Student: A tryptophan sits in a loop of this bacterial TusA family sulfurtransferase, facing an antibody Fv's light chain. How do changes to the antibody affect the interface?

The target is: MTGKTAFDREVDCYGLWCPMPIVKASEEMTRMEAGSVLKIISTDSAAEEDFRAWSRKTGNAFLECTRDGELLEIYIRKGA

The starting Fv is: VH: EVQLEESGPELVRPGTSVKISCKASGYTSSLPIIGWVKQRPGHGFEWIGDILMEFDLITNNEKFRGKAILTADTSSSTAYMQLSSLTSEDSAVYFCARRLTASDKTEYWGQGTSVTVSS VL: DIVLTQAAFSNPVTLGASASISCRSSKSYNPSLPYTYLYWYLQKPGQSPQLLIYQVSNRASGAPDRFSGSGSGTDFTLRISRVEAEDVGVYYCAQQDSRTLTFGGGTKLEIK

This is the structural model for those sequences.
Amino acid sequence: MTGKTAFDREVDCYGLWCPMPIVKASEEMTRMEAGSVLKIISTDSAAEEDFRAWSRKTGNAFLECTRDGELLEIYIRKGA
Amino acid sequence: EVQLEESGPELVRPGTSVKISCKASGYTSSLPIIGWVKQRPGHGFEWIGDILMEFDLITNNEKFRGKAILTADTSSSTAYMQLSSLTSEDSAVYFCARRLTASDKTEYWGQGTSVTVSS
Amino acid sequence: DIVLTQAAFSNPVTLGASASISCRSSKSYNPSLPYTYLYWYLQKPGQSPQLLIYQVSNRASGAPDRFSGSGSGTDFTLRISRVEAEDVGVYYCAQQDSRTLTFGGGTKLEIK
């Protein structure tokens, strides 16, 4: 059994800088059910901080950020 | 067409605060980002910060931390910048801009607000 | 911190000639990434800046097609074909690096 976080949708923010990952994730979230998990792929070193702040403001749950080199994988559960 | 209108010129005394408004009208993208820049002769442009208005998410230039406070009122499509503890170095023209989006492929800039700090 | 270096003045140009304006960045963009966030702005006398070029070479909506951008490594160029009198002003490059936006010092275009 792996420890990888399951997800329902993915948004590719490779090469995008703040605040564009937030904008794309917000748009994708409009198409998701509450409780679903969005995975964000980012190369912006500030993205984790942005998504933590965004999740607090929007009532979404920040689950995890993993890093492999410059690549970030961020997992957020859509709230109600 | 998107238009940004800034509040009028300010003549203020040192040590006080001033609040500049930037009202967006016309069609805009669903998640507007408003940036603020300072222009002084001989210093070019200095970026102050951006606000993603719908979420009140702010990114500040470290140089302006504590000097400039960015806020927004989405119901009136207005962004605000408050400058505190004014000195003569704060005398400048301040611009707001709706930052580039993929859908618009351009930026919209306000007309600039002149702030003059005099003793 | 990124520093963008521009000469303060271009060589004066005659109307209808071509002009080039250079911008040197202290930080090389990463060629492995799909985007380089380098912009060109024009500020005409007494006016607000207007965006001409985004991401090195893409013309902004409403920018005349005589403006083009190019660049590699740390060196970027704005080219103006067929310079017109209305092109007089100061040209700024700007670069975004994650959370930070930095402007060059500006290059004044003069017509002789």

Tutor: Every structure and effect here is predicted; none is measured. HC and LC mark the antibody's heavy and light chains, each numbered sequentially, and unprefixed residues are the target's. Each trial is compared with the template, the best design so far.

Student: Trial 1 makes HC L52M and LC Y37I. The leucine contacts I22; the tyrosine lies against W17 and hydrogen-bonds to the G15 backbone.

Tutor: The pair is predicted to diminish binding sharply, leaving no reliable pose. Isoleucine may be a poor substitute for a flat ring beside W17, though either change could be responsible.

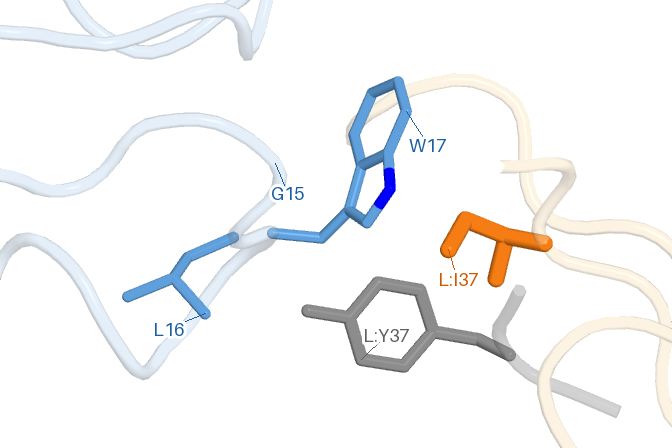
LC Y37I near G15, L16 and W17, with the old side chain gray, the new orange and the target's residues blue. The close-ups each come from a single predicted structure, whose polar contacts are dashed; a bond that most other predictions lack is treated as absent in the text.

Student: Trial 2 tries HC F55L and LC R99G. The phenylalanine touches I22, S26, W54 and T58; the arginine touches C18 and A46 and forms salt bridges with E49 and D50.

Tutor: It is predicted to bind far worse, with no dependable placement. Leucine probably covers less of the helical surface, and glycine cannot pair with acids.

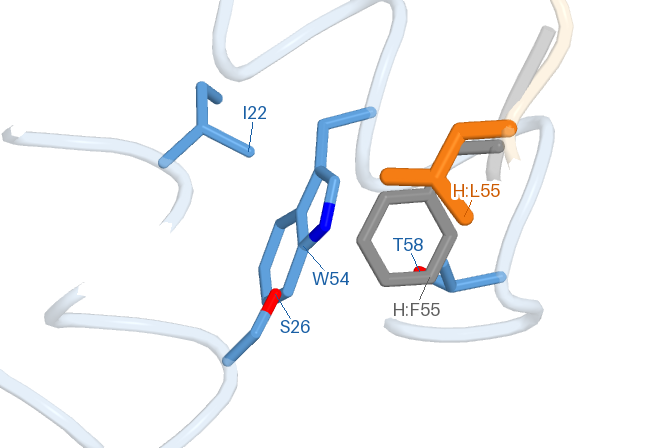
HC F55L with I22, S26, W54 and T58.

Student: Trial 3 combines HC F55E, HC L57F, LC L33V and LC P34V. Besides the ring's contacts, HC L57 meets W54 and K57, LC L33 meets Y14 and T43, and LC P34 meets Y14 and G15.

Tutor: Together they are predicted to diminish binding greatly, and the pose becomes uncertain. Placing glutamate's charge against I22 and W54 is one plausible cost.

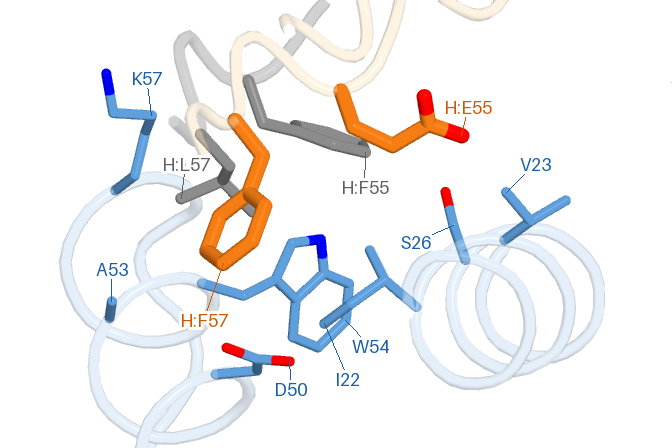
HC F55E and HC L57F near I22, D50, W54 and K57.

Student: Trial 4 has HC L52I, LC Y37A, LC D97T and LC R99T. The aspartate only grazes W17; the others contact I22, the tryptophan loop and the acids, respectively.

Tutor: This variant is predicted to bind much worse and has no trustworthy pose. Giving up both a ring at W17 and the salt bridges may explain that.

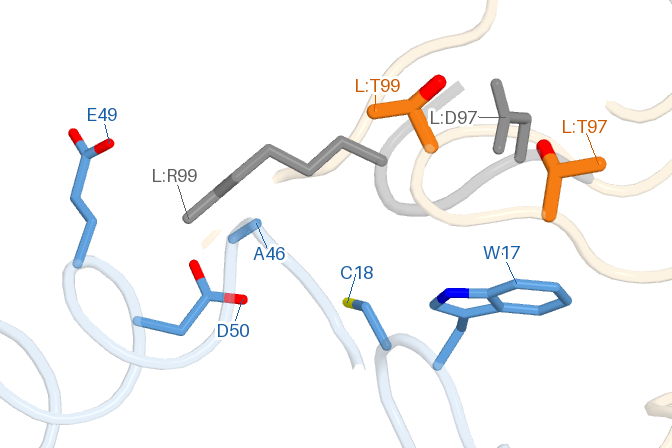
LC R99T and LC D97T near W17, E49 and D50.

Student: Trial 5 pairs HC F55D, at the ring between I22 and W54, with LC S98G, whose serine touches W17 and hydrogen-bonds to D44.

Tutor: They are predicted to diminish binding severely, with no settled arrangement. Aspartate seems ill-suited to that largely nonpolar patch, and glycine has no hydroxyl for D44.

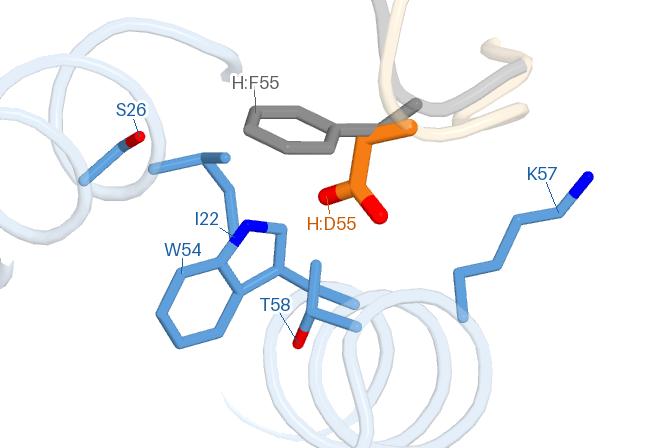
HC F55D, overlaid on the template's pose, with I22, S26 and W54.

Student: Trial 6 makes HC L57H and HC A102L. The leucine rests on W54 and K57; the alanine, in CDR-H3, has no consistent contact.

Tutor: This one is predicted to bind better and becomes the template. HC H57 touches I22 and hydrogen-bonds to D50, while HC L102 reaches M20 and K24. Leucine's extra length probably adds nonpolar contact with the helix, but either change could supply the gain.

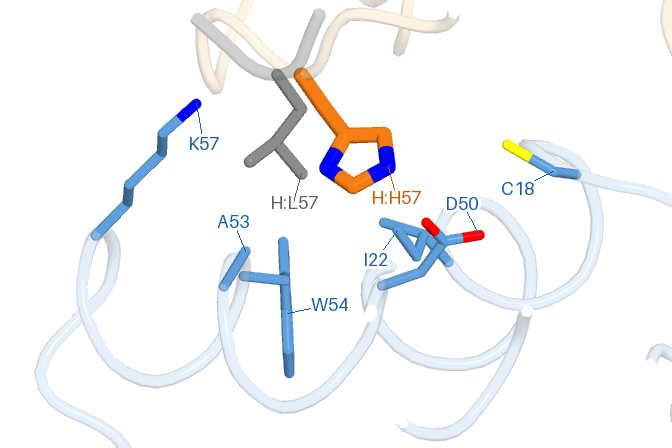
HC L57H near I22, D50, W54 and K57.

Student: Trial 7 brings HC I33F, HC F55Y and LC Y37I. The old residues contact P19, the patch around I22 and W54, and G15 and W17, respectively.

Tutor: The set is predicted to diminish binding greatly, and no clear pose emerges. Phenylalanine might crowd P19, and LC W17-facing position 37 again loses its ring. The individual effects remain unknown.

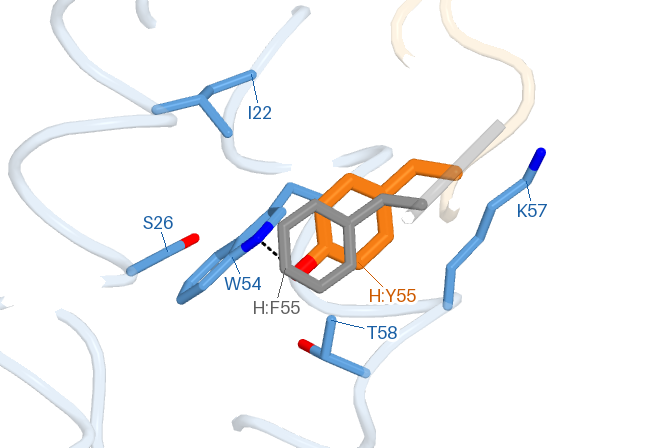
HC F55Y with I22, S26, W54 and T58.

Student: Trial 8 makes HC L102S, LC Y29W, LC S32V and LC Y35V. HC L102 touches M20 and K24, LC Y29 nothing consistently, LC S32 just brushes Y14, and LC Y35 covers G15 and L16.

Tutor: It is predicted to bind far worse, without a reliable pose. Shrinking HC L102 and LC Y35 probably sacrifices packing on both helix and loop.

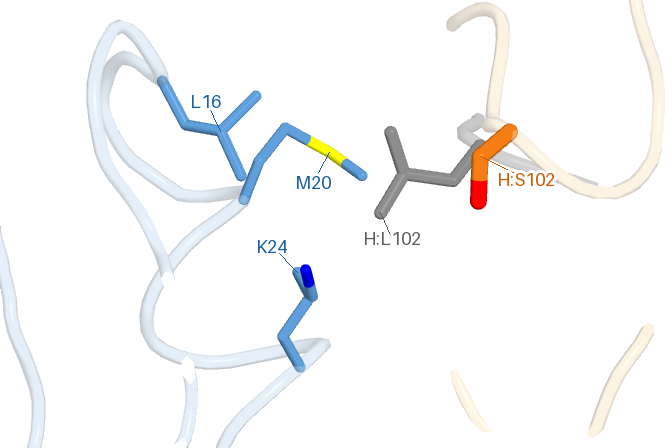
HC L102S, overlaid on the template's pose, near L16, M20 and K24.

Student: Trial 9 tries HC F55Y, HC H57M and LC D97F. The phenylalanine spans I22, S26, W54 and T58, the histidine meets I22 and D50, and the aspartate skims W17.

Tutor: These are predicted to boost binding, and all enter the template. HC Y55 keeps the ring's contacts and adds a hydrogen bond to S26. HC M57 lies along I22, D50, W54 and K57, and LC F97 settles against W17. These gains may outweigh lost hydrogen bonds to D50 and from HC D56 to K57. Tyrosine alone therefore seems an unlikely cause of trial 7's result.

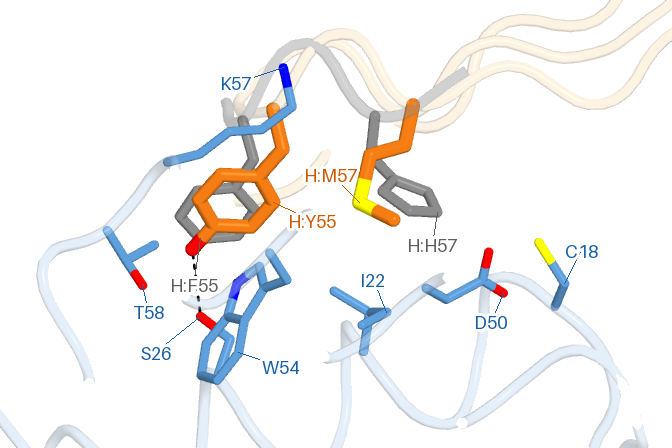
HC F55Y and HC H57M with I22, S26, D50 and W54.

Student: Trial 10 has HC T28I, HC L100P, LC Y37F and LC Q96Y. Neither HC residue makes lasting contact. The tyrosine engages G15 and W17, and the glutamine now only grazes W17 and C18.

Tutor: The combination is predicted to bind better and becomes the template. LC F37 stays against W17 but loses the G15 hydrogen bond, suggesting that the ring matters more than the hydroxyl. LC Y96 contacts W17 and hydrogen-bonds to the C18 backbone, and HC D56 regains its bond to K57. More aromatic packing around W17 may help; contacts reveal no role for the HC changes.

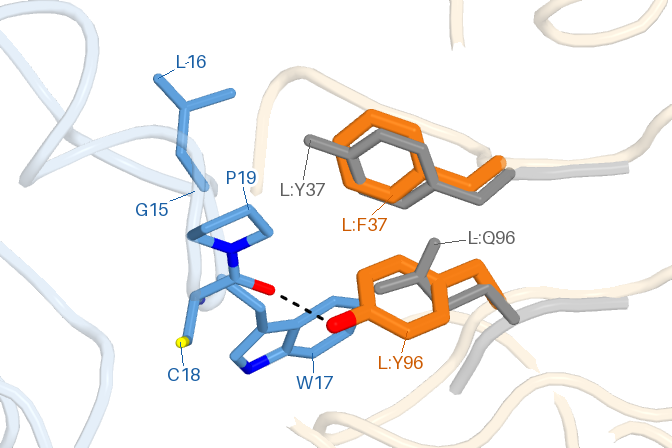
LC Y37F and LC Q96Y with G15, W17 and C18.

Student: Trial 11 makes HC S30P, HC M53P and LC Y29L. Only the tyrosine has a steady contact, now with W17.

Tutor: They are predicted to diminish binding sharply, leaving the placement uncertain. Prolines could distort the HC loops, and leucine removes a ring from beside W17.

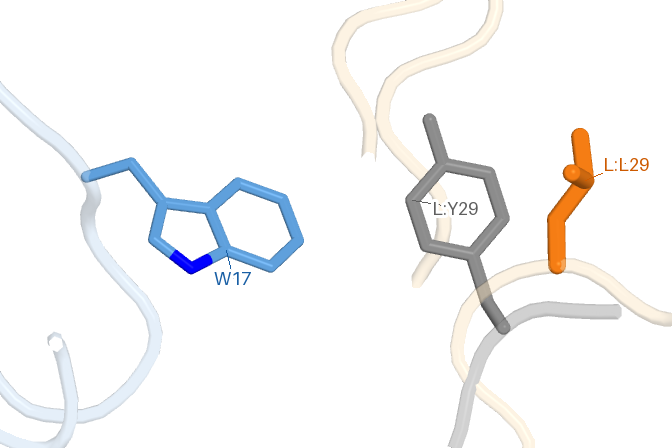
LC Y29L, overlaid on the template's pose, beside W17.

Student: Trial 12 pairs HC Y55L with LC S98G. The tyrosine covers the helical patch and bonds to S26; the serine touches W17.

Tutor: The pair is predicted to bind much worse. HC L55 contacts only W54 and K57, losing I22, S26 and T58, and LC G98 hardly reaches W17. LC Y96 also loses its hold on W17 and C18. Leucine seems too small to bridge the helices, though the glycine may contribute.

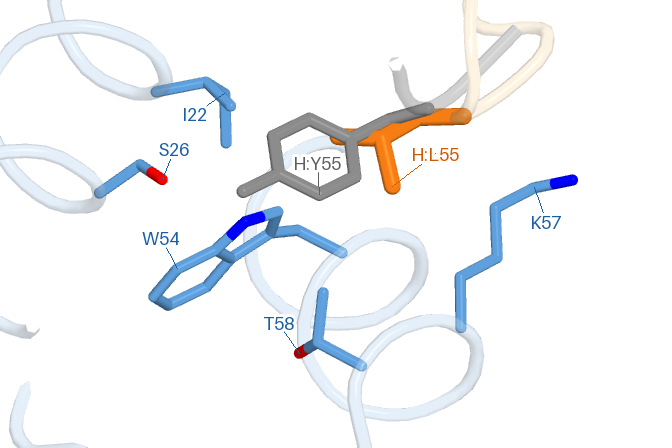
HC Y55L with I22, S26, W54 and T58.

Student: Trial 13 tries HC L52P, HC L102I and LC N30G. HC L52 touches P19, I22 and V23, HC L102 touches M20, V23 and K24, and LC N30 brushes E70.

Tutor: It is predicted to bind far worse, with no convincing pose. Proline may bend CDR-H2, and isoleucine's earlier branching may fit the helix poorly.

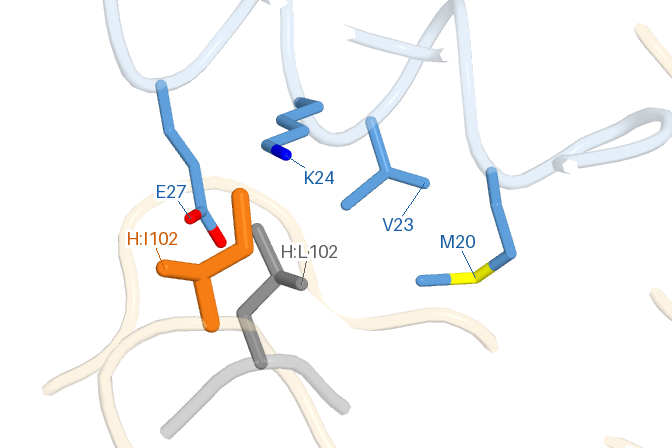
HC L102I near M20, V23 and K24.

Student: Trial 14 combines HC L31K, HC I33W, LC L33S and LC Y96W. The old residues meet V23, P19, Y14, and W17 and C18, respectively.

Tutor: These are predicted to diminish binding greatly, and no stable placement emerges. Lysine brings charge to nonpolar V23, serine offers Y14 little surface, and the tryptophans may be too bulky.

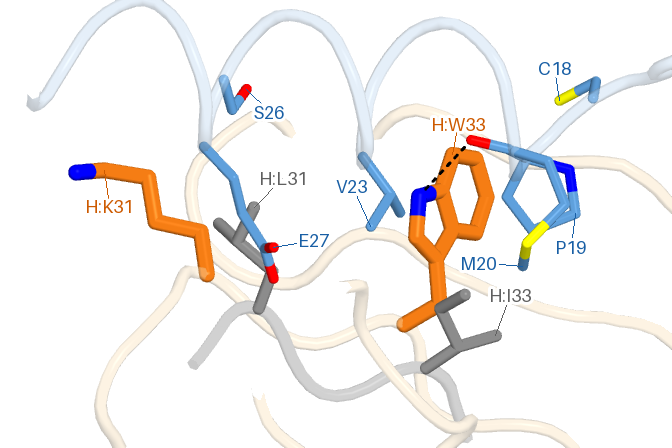
HC I33W and HC L31K near P19, M20 and V23.

Student: Trial 15 makes HC S30N, HC Y55D and LC L33V. The serine has no lasting contact, the tyrosine bridges I22 and W54, and the leucine touches Y14.

Tutor: This design is predicted to bind much worse and lacks a reliable pose. As in trials 3 and 5, an acid replacing the ring is a likely contributor.

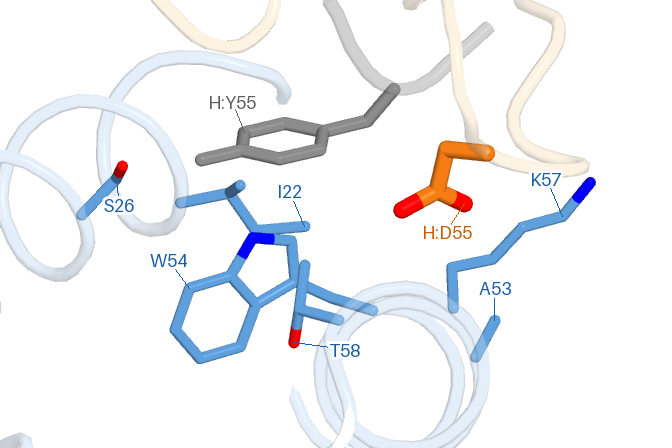
HC Y55D with I22, S26, W54 and T58.

Student: Trial 16 has LC P34F, LC F97S and LC S98Y. The proline touches Y14, and the other two touch W17.

Tutor: They are predicted to diminish binding steeply. Yet LC F34 reaches G15, W17, T43 and D44, LC S97 still touches W17, and LC Y98 adds A46. LC R99 loses A46 and HC D56 its bond to K57, but the contacts do not readily explain so large a drop.

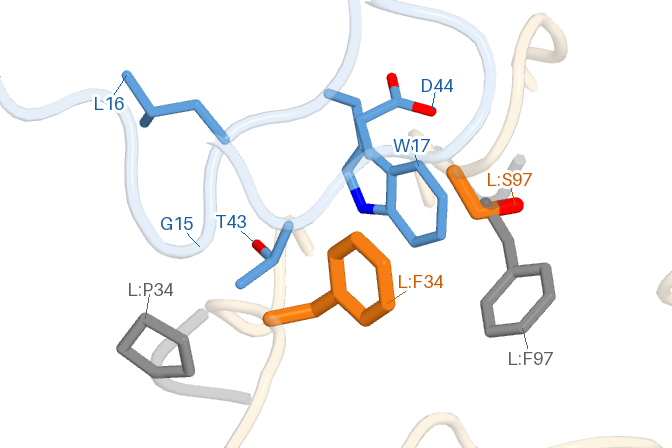
LC P34F and LC F97S near G15, W17, T43 and D44, with the template overlaid on the new pose.

Student: Trial 17 pairs LC N30D with LC Y96D. The asparagine skims E70; the tyrosine contacts W17 and bonds to the C18 backbone.

Tutor: It is predicted to bind far worse. LC D30 makes no steady contact, LC D96 only grazes W17, and LC Y29 loses W17 too. The aromatic cluster probably loosens, and acids may be unwelcome near E70 and D44.

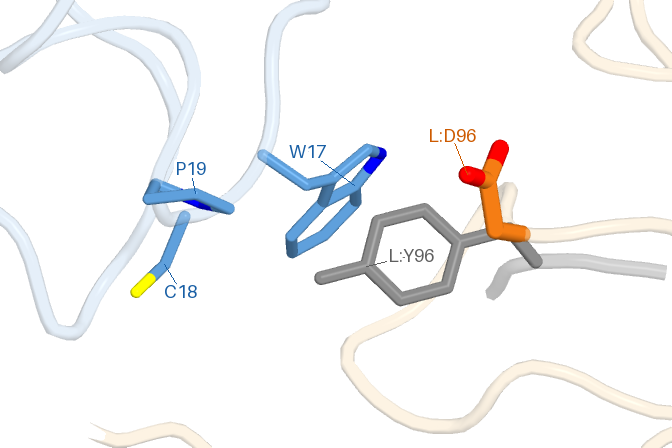
LC Y96D with W17, C18 and P19.

Student: Which design is best overall?

Tutor: The one from trial 10, predicted to bind far better than the start, with a confidently modelled interface. It carries HC T28I, HC F55Y, HC L57M, HC L100P, HC A102L, LC Y37F, LC Q96Y and LC D97F.

Its sequence is: VH: EVQLEESGPELVRPGTSVKISCKASGYISSLPIIGWVKQRPGHGFEWIGDILMEYDMITNNEKFRGKAILTADTSSSTAYMQLSSLTSEDSAVYFCARRPTLSDKTEYWGQGTSVTVSS VL: DIVLTQAAFSNPVTLGASASISCRSSKSYNPSLPYTFLYWYLQKPGQSPQLLIYQVSNRASGAPDRFSGSGSGTDFTLRISRVEAEDVGVYYCAQYFSRTLTFGGGTKLEIK

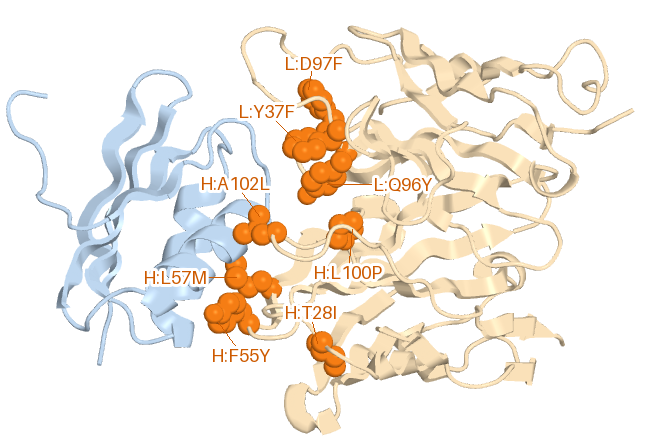
The whole final complex, with the target pale blue, the binder pale orange and side chains that differ from the start as orange spheres.

Student: What does this target want from a binder?

Tutor: The predictions favor rings around W17, from LC Y29, LC F37, LC Y96 and LC F97, with LC L33, LC P34 and LC Y35 covering Y14 to L16. On the helices, they favor an aromatic at HC 55, whose tyrosine can also bond to S26, and flexible HC M57 beside it. Aliphatic HC L31, HC I33, HC L52 and HC L102 cover the stretch from P19 to K24. Positively charged LC R99 pairs with D44 and D50.

They disfavor acids or leucine at HC 55, nonaromatic residues at LC 37, an acid at LC 96, losing LC R99, and new prolines in CDR-H2. Since every trial combines changes, each of these preferences is an inference.